Fitting a helical minibinder to ribosomal protein bS6

A binder for an exposed β-sheet has to cover greasy side chains without stranding the charged ones among them. Small ribosomal subunit protein bS6 from a Halanaerobiaceae bacterium poses this problem, with acidic, basic and hydrophobic residues mingled across its strands and adjoining loops. All structures and outcomes here come from computation, and no affinity has been measured.

Target: MTRLYETAFVLRPDLEEEARDALLERIKGIITDNQGEIVEVDVWGNKKLAYEINKYDTGFYVIMTFKGGTALVKELERNFRILDGVLRSLVINKEG

Starting binder, 64 residues: SEVEVEFDASGFTSKQLLYVILIIMDFIEKFRGMDEETFVRKLNEVLQEARRELEEEAEEEENQ

Here is the predicted structure of the unmutated complex.
Amino acid sequence: MTRLYETAFVLRPDLEEEARDALLERIKGIITDNQGEIVEVDVWGNKKLAYEINKYDTGFYVIMTFKGGTALVKELERNFRILDGVLRSLVINKEG
Amino acid sequence: SEVEVEFDASGFTSKQLLYVILIIMDFIEKFRGMDEETFVRKLNEVLQEARRELEEEAEEEENQ
């Protein structure tokens, strides 16, 4: 069953632009290779992660909306845990 | 604890909520072991700063 999901993830801010773009394309590929459909990619860019607590920490924020099944979500979450350039991630089901 | 988290997200888009949740996750990971009162107080400060940032972003969009 295909459902609408939204994911937000934070990439290392010290990646060169080319390496960062390649990582983003790799993440998109996980979705498309697992019968998913990317609906929107919203790049928020560099943001301070904990300004009030550690004001020198930053991250590169990306939010994506996609359609897929639960197997895709599990695979995406698995990859988020092992990809070195991904500092943090979250996936929500927008339909439920 | 005598201090509670106070944060009204009723007007937030789903993207803004995800951003705030990621901030909370980062805060929790970095500040494990802090006493409850200090933890909640600092979390409130972080959340107020995040709200201010999101409000500034919205104002900039209106001015374009």
């Amino acid at each position: 069953m295909t459902r609408l999901y939204e994911t937000a993830f934070v990439l290392r801010p010290d990646l060169e632009e080319e390496a960062r773009d390649a990582l983003l394309e790799r993440i998109k590929g996980i979705i498309t290779d697992n019968q998913g459909e990317i609906v929107e990619v919203d790049v928020w860019g560099n943001k301070k992660l904990a300004y009030e607590i550690n004001k020198y920490d930053t991250g590169f924020y990306v939010i994506m909306t996609f359609k897929g099944g639960t197997a895709l979500v599990k695979e995406l979450e698995r990859n988020f845990r092992i990809l070195d350039g991904v500092l943090r991630s979250l996936v929500i089901n927008k339909e439920g | 604890s005598e201090v509670e988290v106070e944060f009204d997200a009723s007007g937030f888009t789903s993207k803004q909520l995800l951003y705030v949740i990621l901030i909370i996750m980062d805060f929790i990971e970095k500040f494990r072991g802090m006493d409850e009162e200090t933890f909640v107080r600092k979390l409130n400060e972080v959340l107020q700063e995040a709200r201010r940032e999101l409000e500034e972003e919205a104002e900039e969009e209106e001015n374009q």

Each mutant is built from, and compared with, the incumbent, the best design so far. Edits are always to the binder, and target residues are marked as such.

Problem. In the first helix, Lys15 forms salt bridges with target Glu40 and Asp42, Glu29 with target Arg88, and Lys30 with target Asp57, while Phe31 rests on target Ile53. Does changing Lys15 to Glu, Glu29 to Ala, Lys30 to Leu and Phe31 to Tyr damage the interface?

Solution. Yes, predicted binding suffers. No reliable pose emerges. Removing several charge pairs and placing an acid among acids probably both contribute.

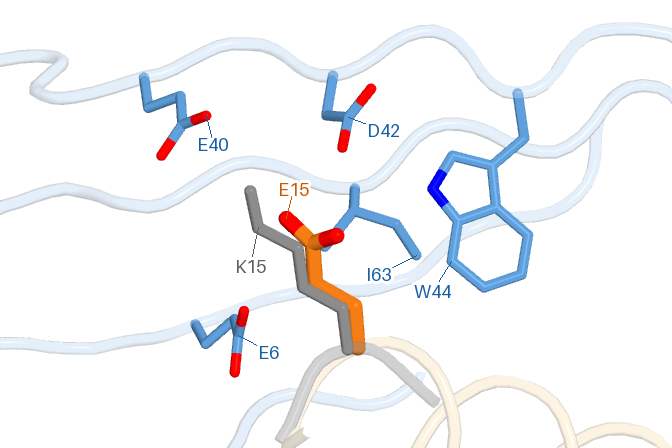
Lys15 to Glu beside target Glu40 and Asp42, with the old side chain gray, the new one orange and target residues blue. In every panel, a dashed line is a polar contact in that particular model; the text counts only contacts that most of the models share.

Problem. Gln16 grazes target Trp44, and Glu29 pairs with target Arg88. On the second helix, Leu54 packs against target Trp44 and Glu57 pairs with target Lys47. How does predicted affinity respond to Gln16 to Glu, Glu29 to Tyr, Leu54 to Thr and Glu57 to Tyr?

Solution. It falls. The pose is uncertain, perhaps because salt bridges and hydrophobic cover go together.

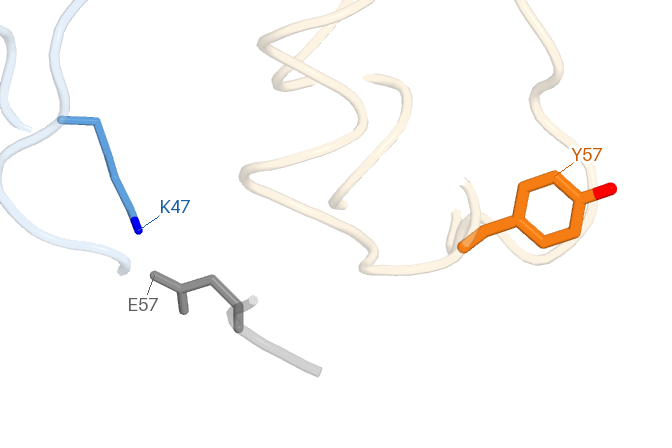
Glu57 to Tyr near target Lys47, overlaid on the earlier pose.

Problem. Glu57 pairs with target Lys47. Verdict on Glu57 to His alone?

Solution. Highly beneficial in the prediction, making this the incumbent. His57 packs against and hydrogen-bonds to target Trp44 and Lys47. Binder Glu60 picks up a salt bridge to that lysine, though Glu61 nears the like-charged target Asp42. The ring probably adds buried surface while the lysine keeps an acidic partner.

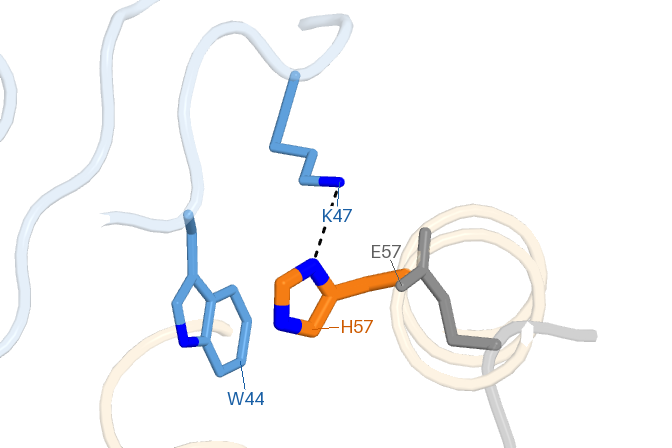
Glu57 to His with target Trp44 and Lys47.

Problem. Besides its salt bridges, Lys15 lies against target Trp44 and Ile63, and Gln16 brushes that tryptophan. What do Lys15 to His and Gln16 to Met do to binding?

Solution. They weaken predicted binding. His15 hydrogen-bonds to target Glu6 and Asp42 but loses the salt bridges and tryptophan contact, and binder Leu22 leaves target Arg88. Met16 still only brushes, so the shorter, largely neutral histidine is the likelier cause.

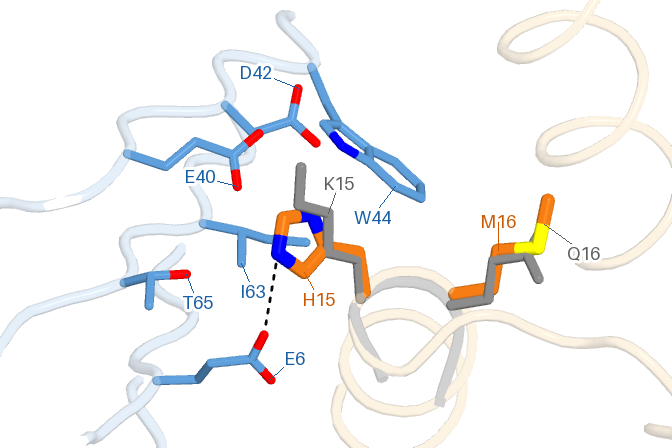
Lys15 to His and Gln16 to Met near target Glu40, Asp42 and Trp44.

Problem. Ile23 skims target Leu49 and Tyr61, Asp26 meets target Ile53 and Arg88, Lys30 now contacts target Tyr51 and the Glu52 backbone, and His57 holds target Trp44 and Lys47. Do Ile23 to Thr, Asp26 to Thr, Lys30 to Arg and His57 to Glu harm the interface?

Solution. Yes, predicted binding suffers badly. There is no dependable pose. Undoing the histidine plausibly hurts, but the other edits may too.

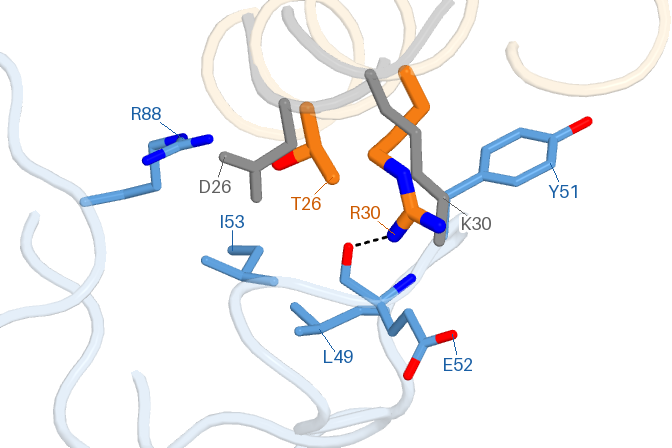
Asp26 to Thr and Lys30 to Arg near target Tyr51, Glu52 and Arg88.

Problem. Leu22 nestles among target Ala8, Tyr61, Arg88 and Ser89, and Leu54 covers target Trp44. Describe the change in predicted affinity from Leu22 to Ile and Leu54 to Tyr.

Solution. It falls sharply. The binder cannot be placed confidently. Both replacements can pack, so shape may matter: isoleucine branches nearer the backbone, and tyrosine is bulkier.

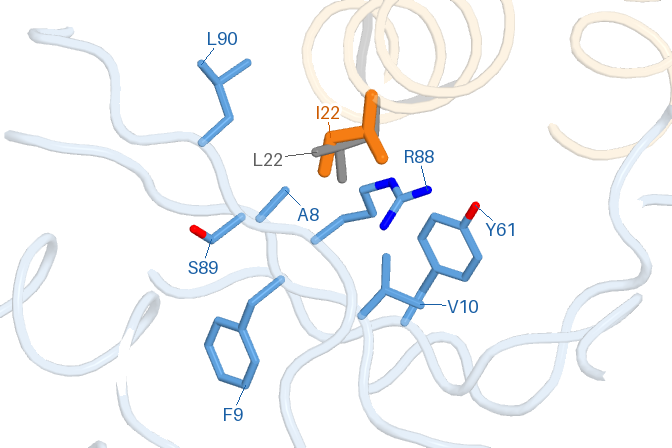
Leu22 to Ile among target Ala8, Tyr61, Arg88 and Ser89.

Problem. Leu18 sits on target Glu6, Ala8, Leu90 and Ile92, while Gln16, Leu54 and His57 border target Trp44. Verdict on Gln16 to Met, Leu18 to Asp, Leu54 to His and His57 to Phe?

Solution. Very detrimental, by prediction. No pose is trustworthy. Burying aspartate in a mostly hydrophobic patch beside a glutamate is one likely cost.

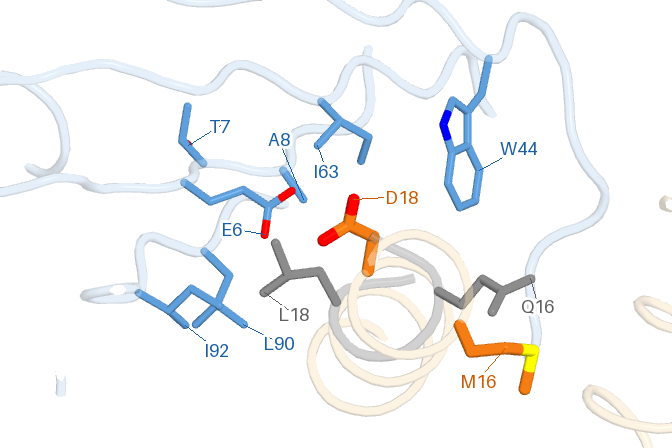
Leu18 to Asp and Gln16 to Met near target Ala8, Trp44, Leu90 and Ile92.

Problem. Phe27 makes only glancing contact with target Tyr51. What does Phe27 to Leu do to binding?

Solution. It weakens modelled binding. Leu27 packs on the tyrosine, and binder Ile23 and Met25 reach target Ala50 and Arg88, respectively. Meanwhile Tyr19 leaves target Lys47, and His57 loses its hydrogen bond to target Trp44. This trade does not clearly explain the decline.

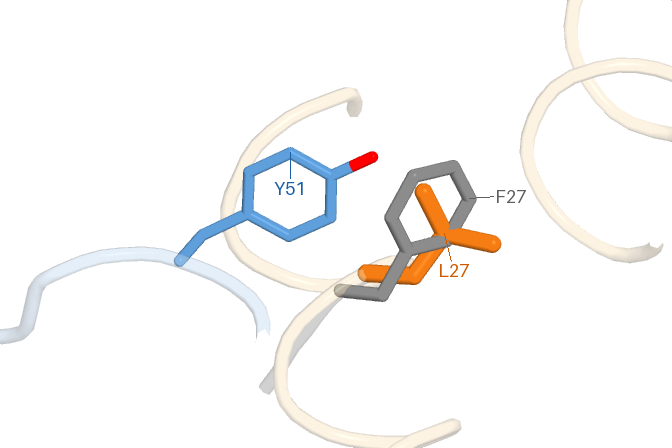
Phe27 to Leu beside target Tyr51.

Problem. Lys15 pairs with target Glu40 and Asp42, and Phe27 grazes target Tyr51. Do Lys15 to Glu and Phe27 to Tyr damage the interface?

Solution. Yes, predicted binding suffers severely. The pose is unresolved. Repulsion at position 15 is the natural suspect, though it is not tested alone.

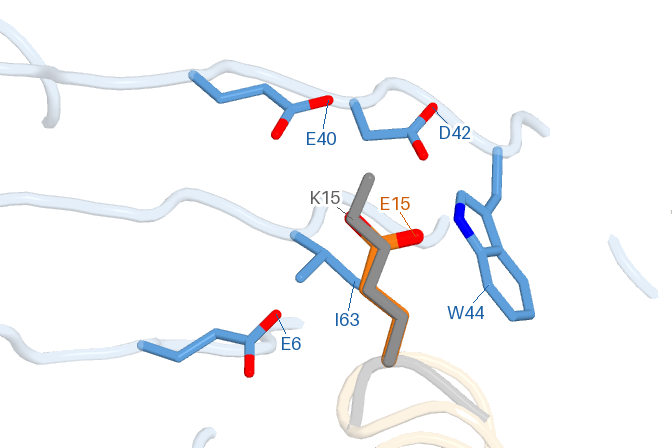
Lys15 to Glu near target Glu6, Glu40 and Asp42.

Problem. Lys30 lies on target Tyr51 and hydrogen-bonds to the target's Glu52 backbone. How does predicted affinity change with Lys30 to Leu?

Solution. It holds steady, and the incumbent stays. Leu30 keeps the tyrosine contact without the hydrogen bond, suggesting that nonpolar packing suffices here.

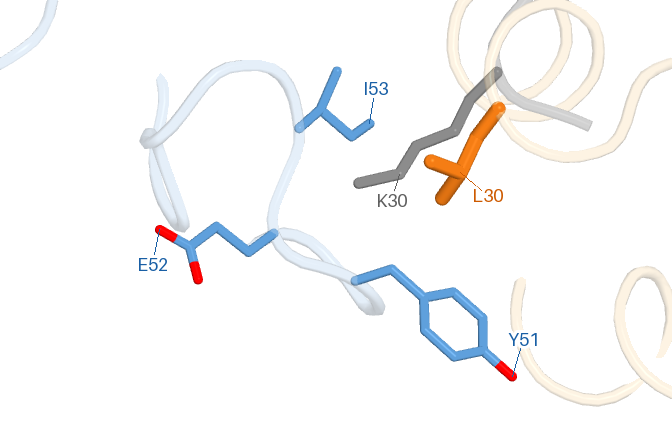
Lys30 to Leu with target Tyr51, Glu52 and Ile53.

Problem. Lys15 reaches over target Trp44 and Ile63 to the acidic pair. Verdict on Lys15 to Gln?

Solution. Detrimental in the prediction. Gln15 still packs on both and hydrogen-bonds to target Asp42, but the salt bridges vanish. Binding is expected to weaken even though binder Glu61 no longer crowds that aspartate, which points to the positive charge as important.

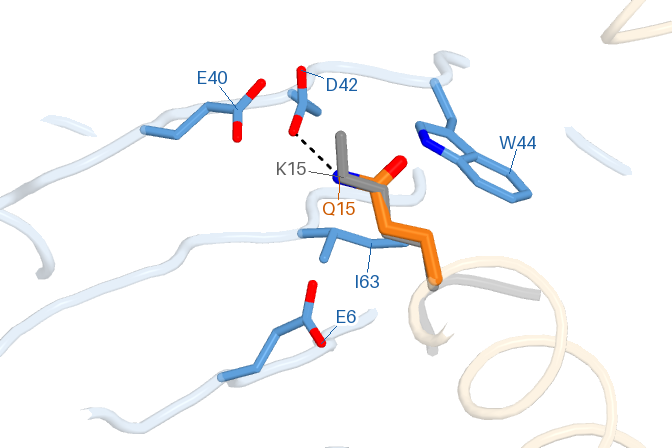
Lys15 to Gln among target Glu40, Asp42, Trp44 and Ile63.

Problem. Leu22 packs into the sheet by target Ala8 and Tyr61, and Val46 touches target Ala50. What do Leu22 to Asn and Val46 to Asn do to binding?

Solution. They greatly weaken predicted binding. No convincing pose remains. Polar amides are probably poor substitutes for hydrophobic packing, especially against the sheet.

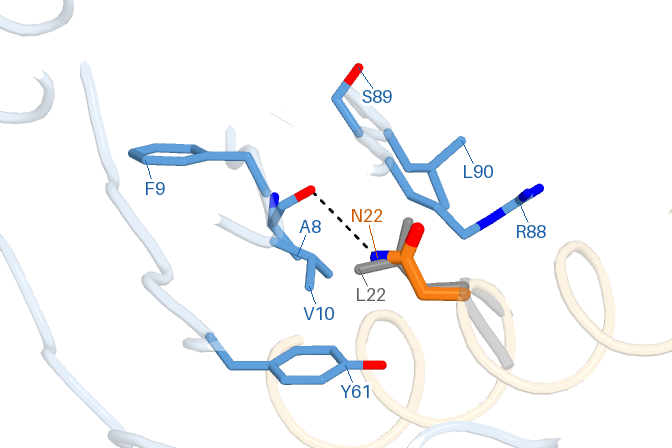
Leu22 to Asn near target Ala8, Val10, Tyr61 and Leu90.

Problem. Asp26 touches target Ile53 and pairs with target Arg88, His57 contacts target Trp44 and Lys47, and Glu55 and Glu62 have no lasting partners. Do Asp26 to Gln, Glu55 to Leu, His57 to Glu and Glu62 to Ala harm the interface?

Solution. Yes, predicted binding suffers. Gln26 merely packs on the arginine, Glu57 replaces binder Glu60 as the lysine's partner, and binder Lys15 loses packing on target Asp42 and Trp44. Leu55 and Ala62 stay uninvolved. Given its earlier effect alone, losing histidine is a likely contributor.

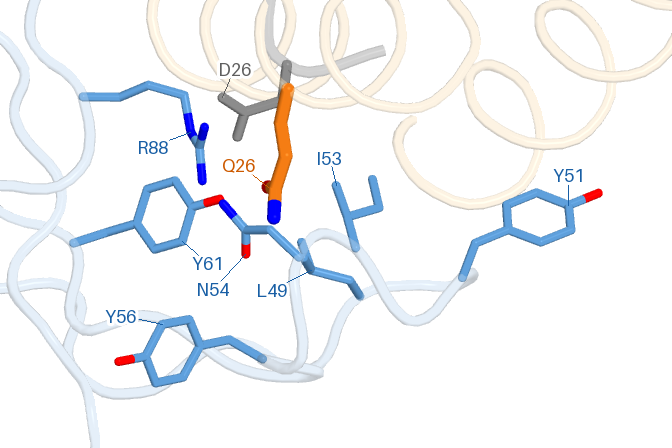
Asp26 to Gln near target Ile53, Tyr61 and Arg88.

Problem. Leu18 covers target Ala8, Leu90 and Ile92, Tyr19 packs on target Trp44, Lys47 and Tyr61, Glu29 pairs with target Arg88, and Glu53 skims target Lys47 and Lys48. Describe the change in predicted affinity from Leu18 to Lys, Tyr19 to Lys, Glu29 to Pro and Glu53 to Asp.

Solution. It falls steeply. The placement is unreliable. Charges replace central packing residues, and proline may disrupt the helix.

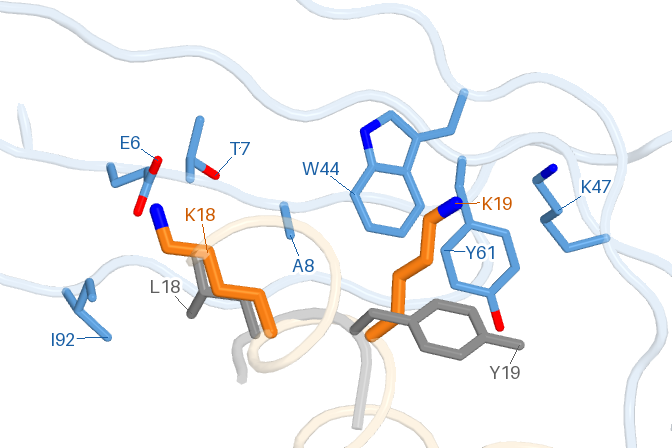
Leu18 to Lys and Tyr19 to Lys near target Ala8, Trp44 and Tyr61, overlaid on the earlier pose.

Problem. Ser14 hydrogen-bonds to target Glu6 and Lys94, and Phe27 brushes target Tyr51. Verdict on Ser14 to Gly and Phe27 to Arg?

Solution. Strongly detrimental, as computed. No firm pose appears. Glycine removes the hydroxyl and may loosen the helix, but arginine's share is unknown.

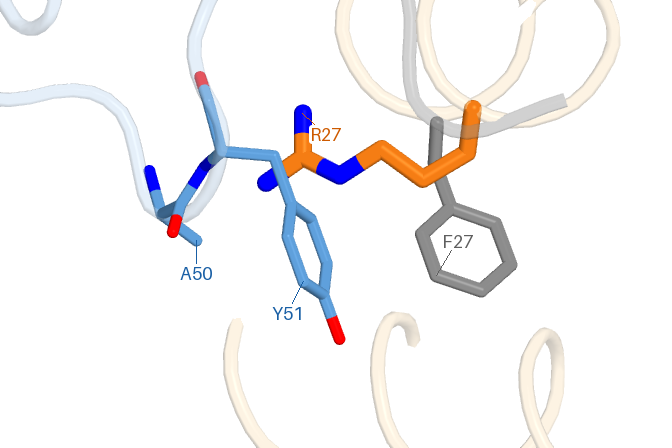
Phe27 to Arg beside target Ala50 and Tyr51.

Problem. Ser1, Glu2 and Val40 make no steady target contact, and Phe27 grazes target Tyr51. What do Ser1 to Gly, Glu2 to Pro, Phe27 to Val and Val40 to Ile do to binding?

Solution. They strengthen predicted binding, giving a new incumbent. Of the edited residues, only Val27 engages, packing on the tyrosine. Binder Ile23 gains target Ala50, Tyr19 leaves target Lys47, and His57 loses its hydrogen bond to target Trp44. Leu27 caused similar shifts yet fared worse, so contacts do not explain the gain.

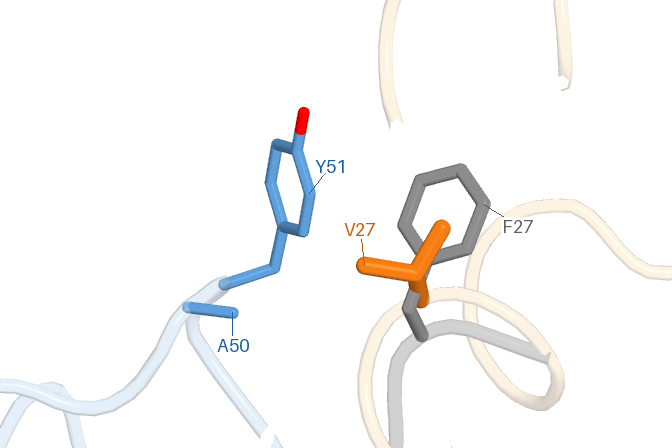
Phe27 to Val beside target Ala50 and Tyr51.

Problem. Asp26 pairs with target Arg88, and Val46 now packs on target Ala50 and Tyr51. Do Asp26 to Gln and Val46 to Lys damage the interface?

Solution. No, predicted binding benefits, and this mutant becomes the incumbent. Both new side chains hydrogen-bond to the target's Ala50 backbone and pack on that residue. Gln26 also bonds to target Tyr61, and Lys46 keeps target Tyr51. Binder Leu22 gains target Leu90, while Val27 leaves target Tyr51. Gripping the loop apparently outweighs the lost salt bridge, but Gln26 made no such bonds earlier, so neither edit earns sole credit.

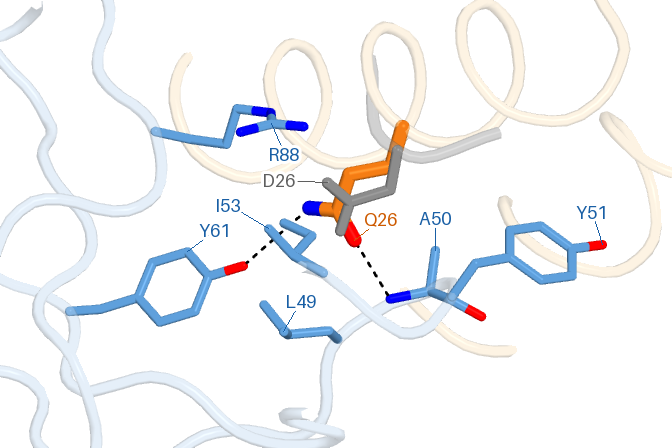
Asp26 to Gln among target Ala50, Tyr61 and Arg88.

Problem. Ile21 packs on target Leu90. How does predicted affinity respond to Ile21 to Arg?

Solution. It holds steady, so the edit is not kept. Arg21 only skims target Leu90 and Ile92, but binder Met25 reaches that leucine and Leu18 gains target Thr7, perhaps compensating.

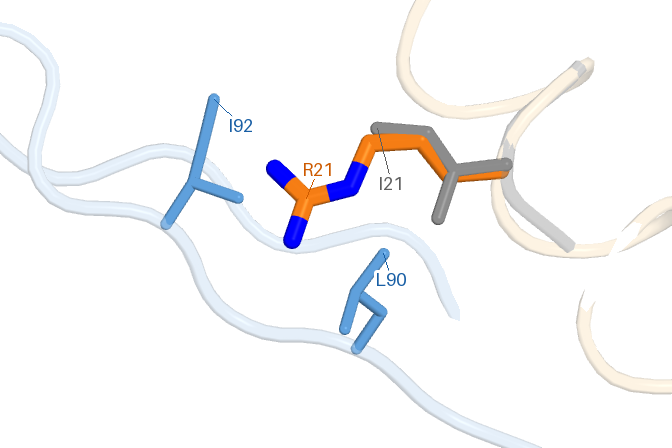
Ile21 to Arg beside target Leu90 and Ile92.

The best design carries Gly1, Pro2, Gln26, Val27, Ile40, Lys46 and His57. It has a confidently modelled interface and is predicted to bind far better than the start.

Final binder: GPVEVEFDASGFTSKQLLYVILIIMQVIEKFRGMDEETFIRKLNEKLQEARRELEEHAEEEENQ

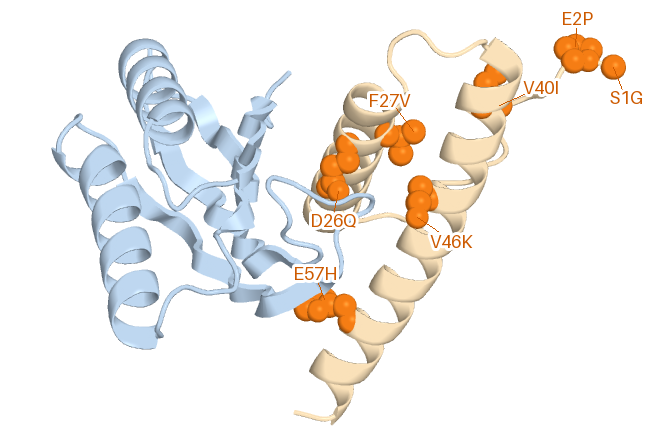
The final complex, with the target pale blue, the binder pale orange and side chains changed from the start as orange spheres.

The predictions favor a hydrophobic center, with binder Leu18 and Leu22 over target Ala8 and Leu90, and Tyr19 and Leu54 against target Trp44, although these positions change only alongside others. At the margins, they favor a positive residue at 15 for target Glu40 and Asp42, and histidine at 57 against target Trp44 and Lys47. Long hydrogen-bond donors at 26 and 46 together suit the target's Ala50 loop. Ser14's hydrogen bonds and Glu29's salt bridge to target Arg88 persist, while position 21 tolerates arginine and 30 tolerates leucine. The predictions argue against neutralizing or reversing the charge at 15, putting polar or charged groups in the center, and assuming that an added contact always helps.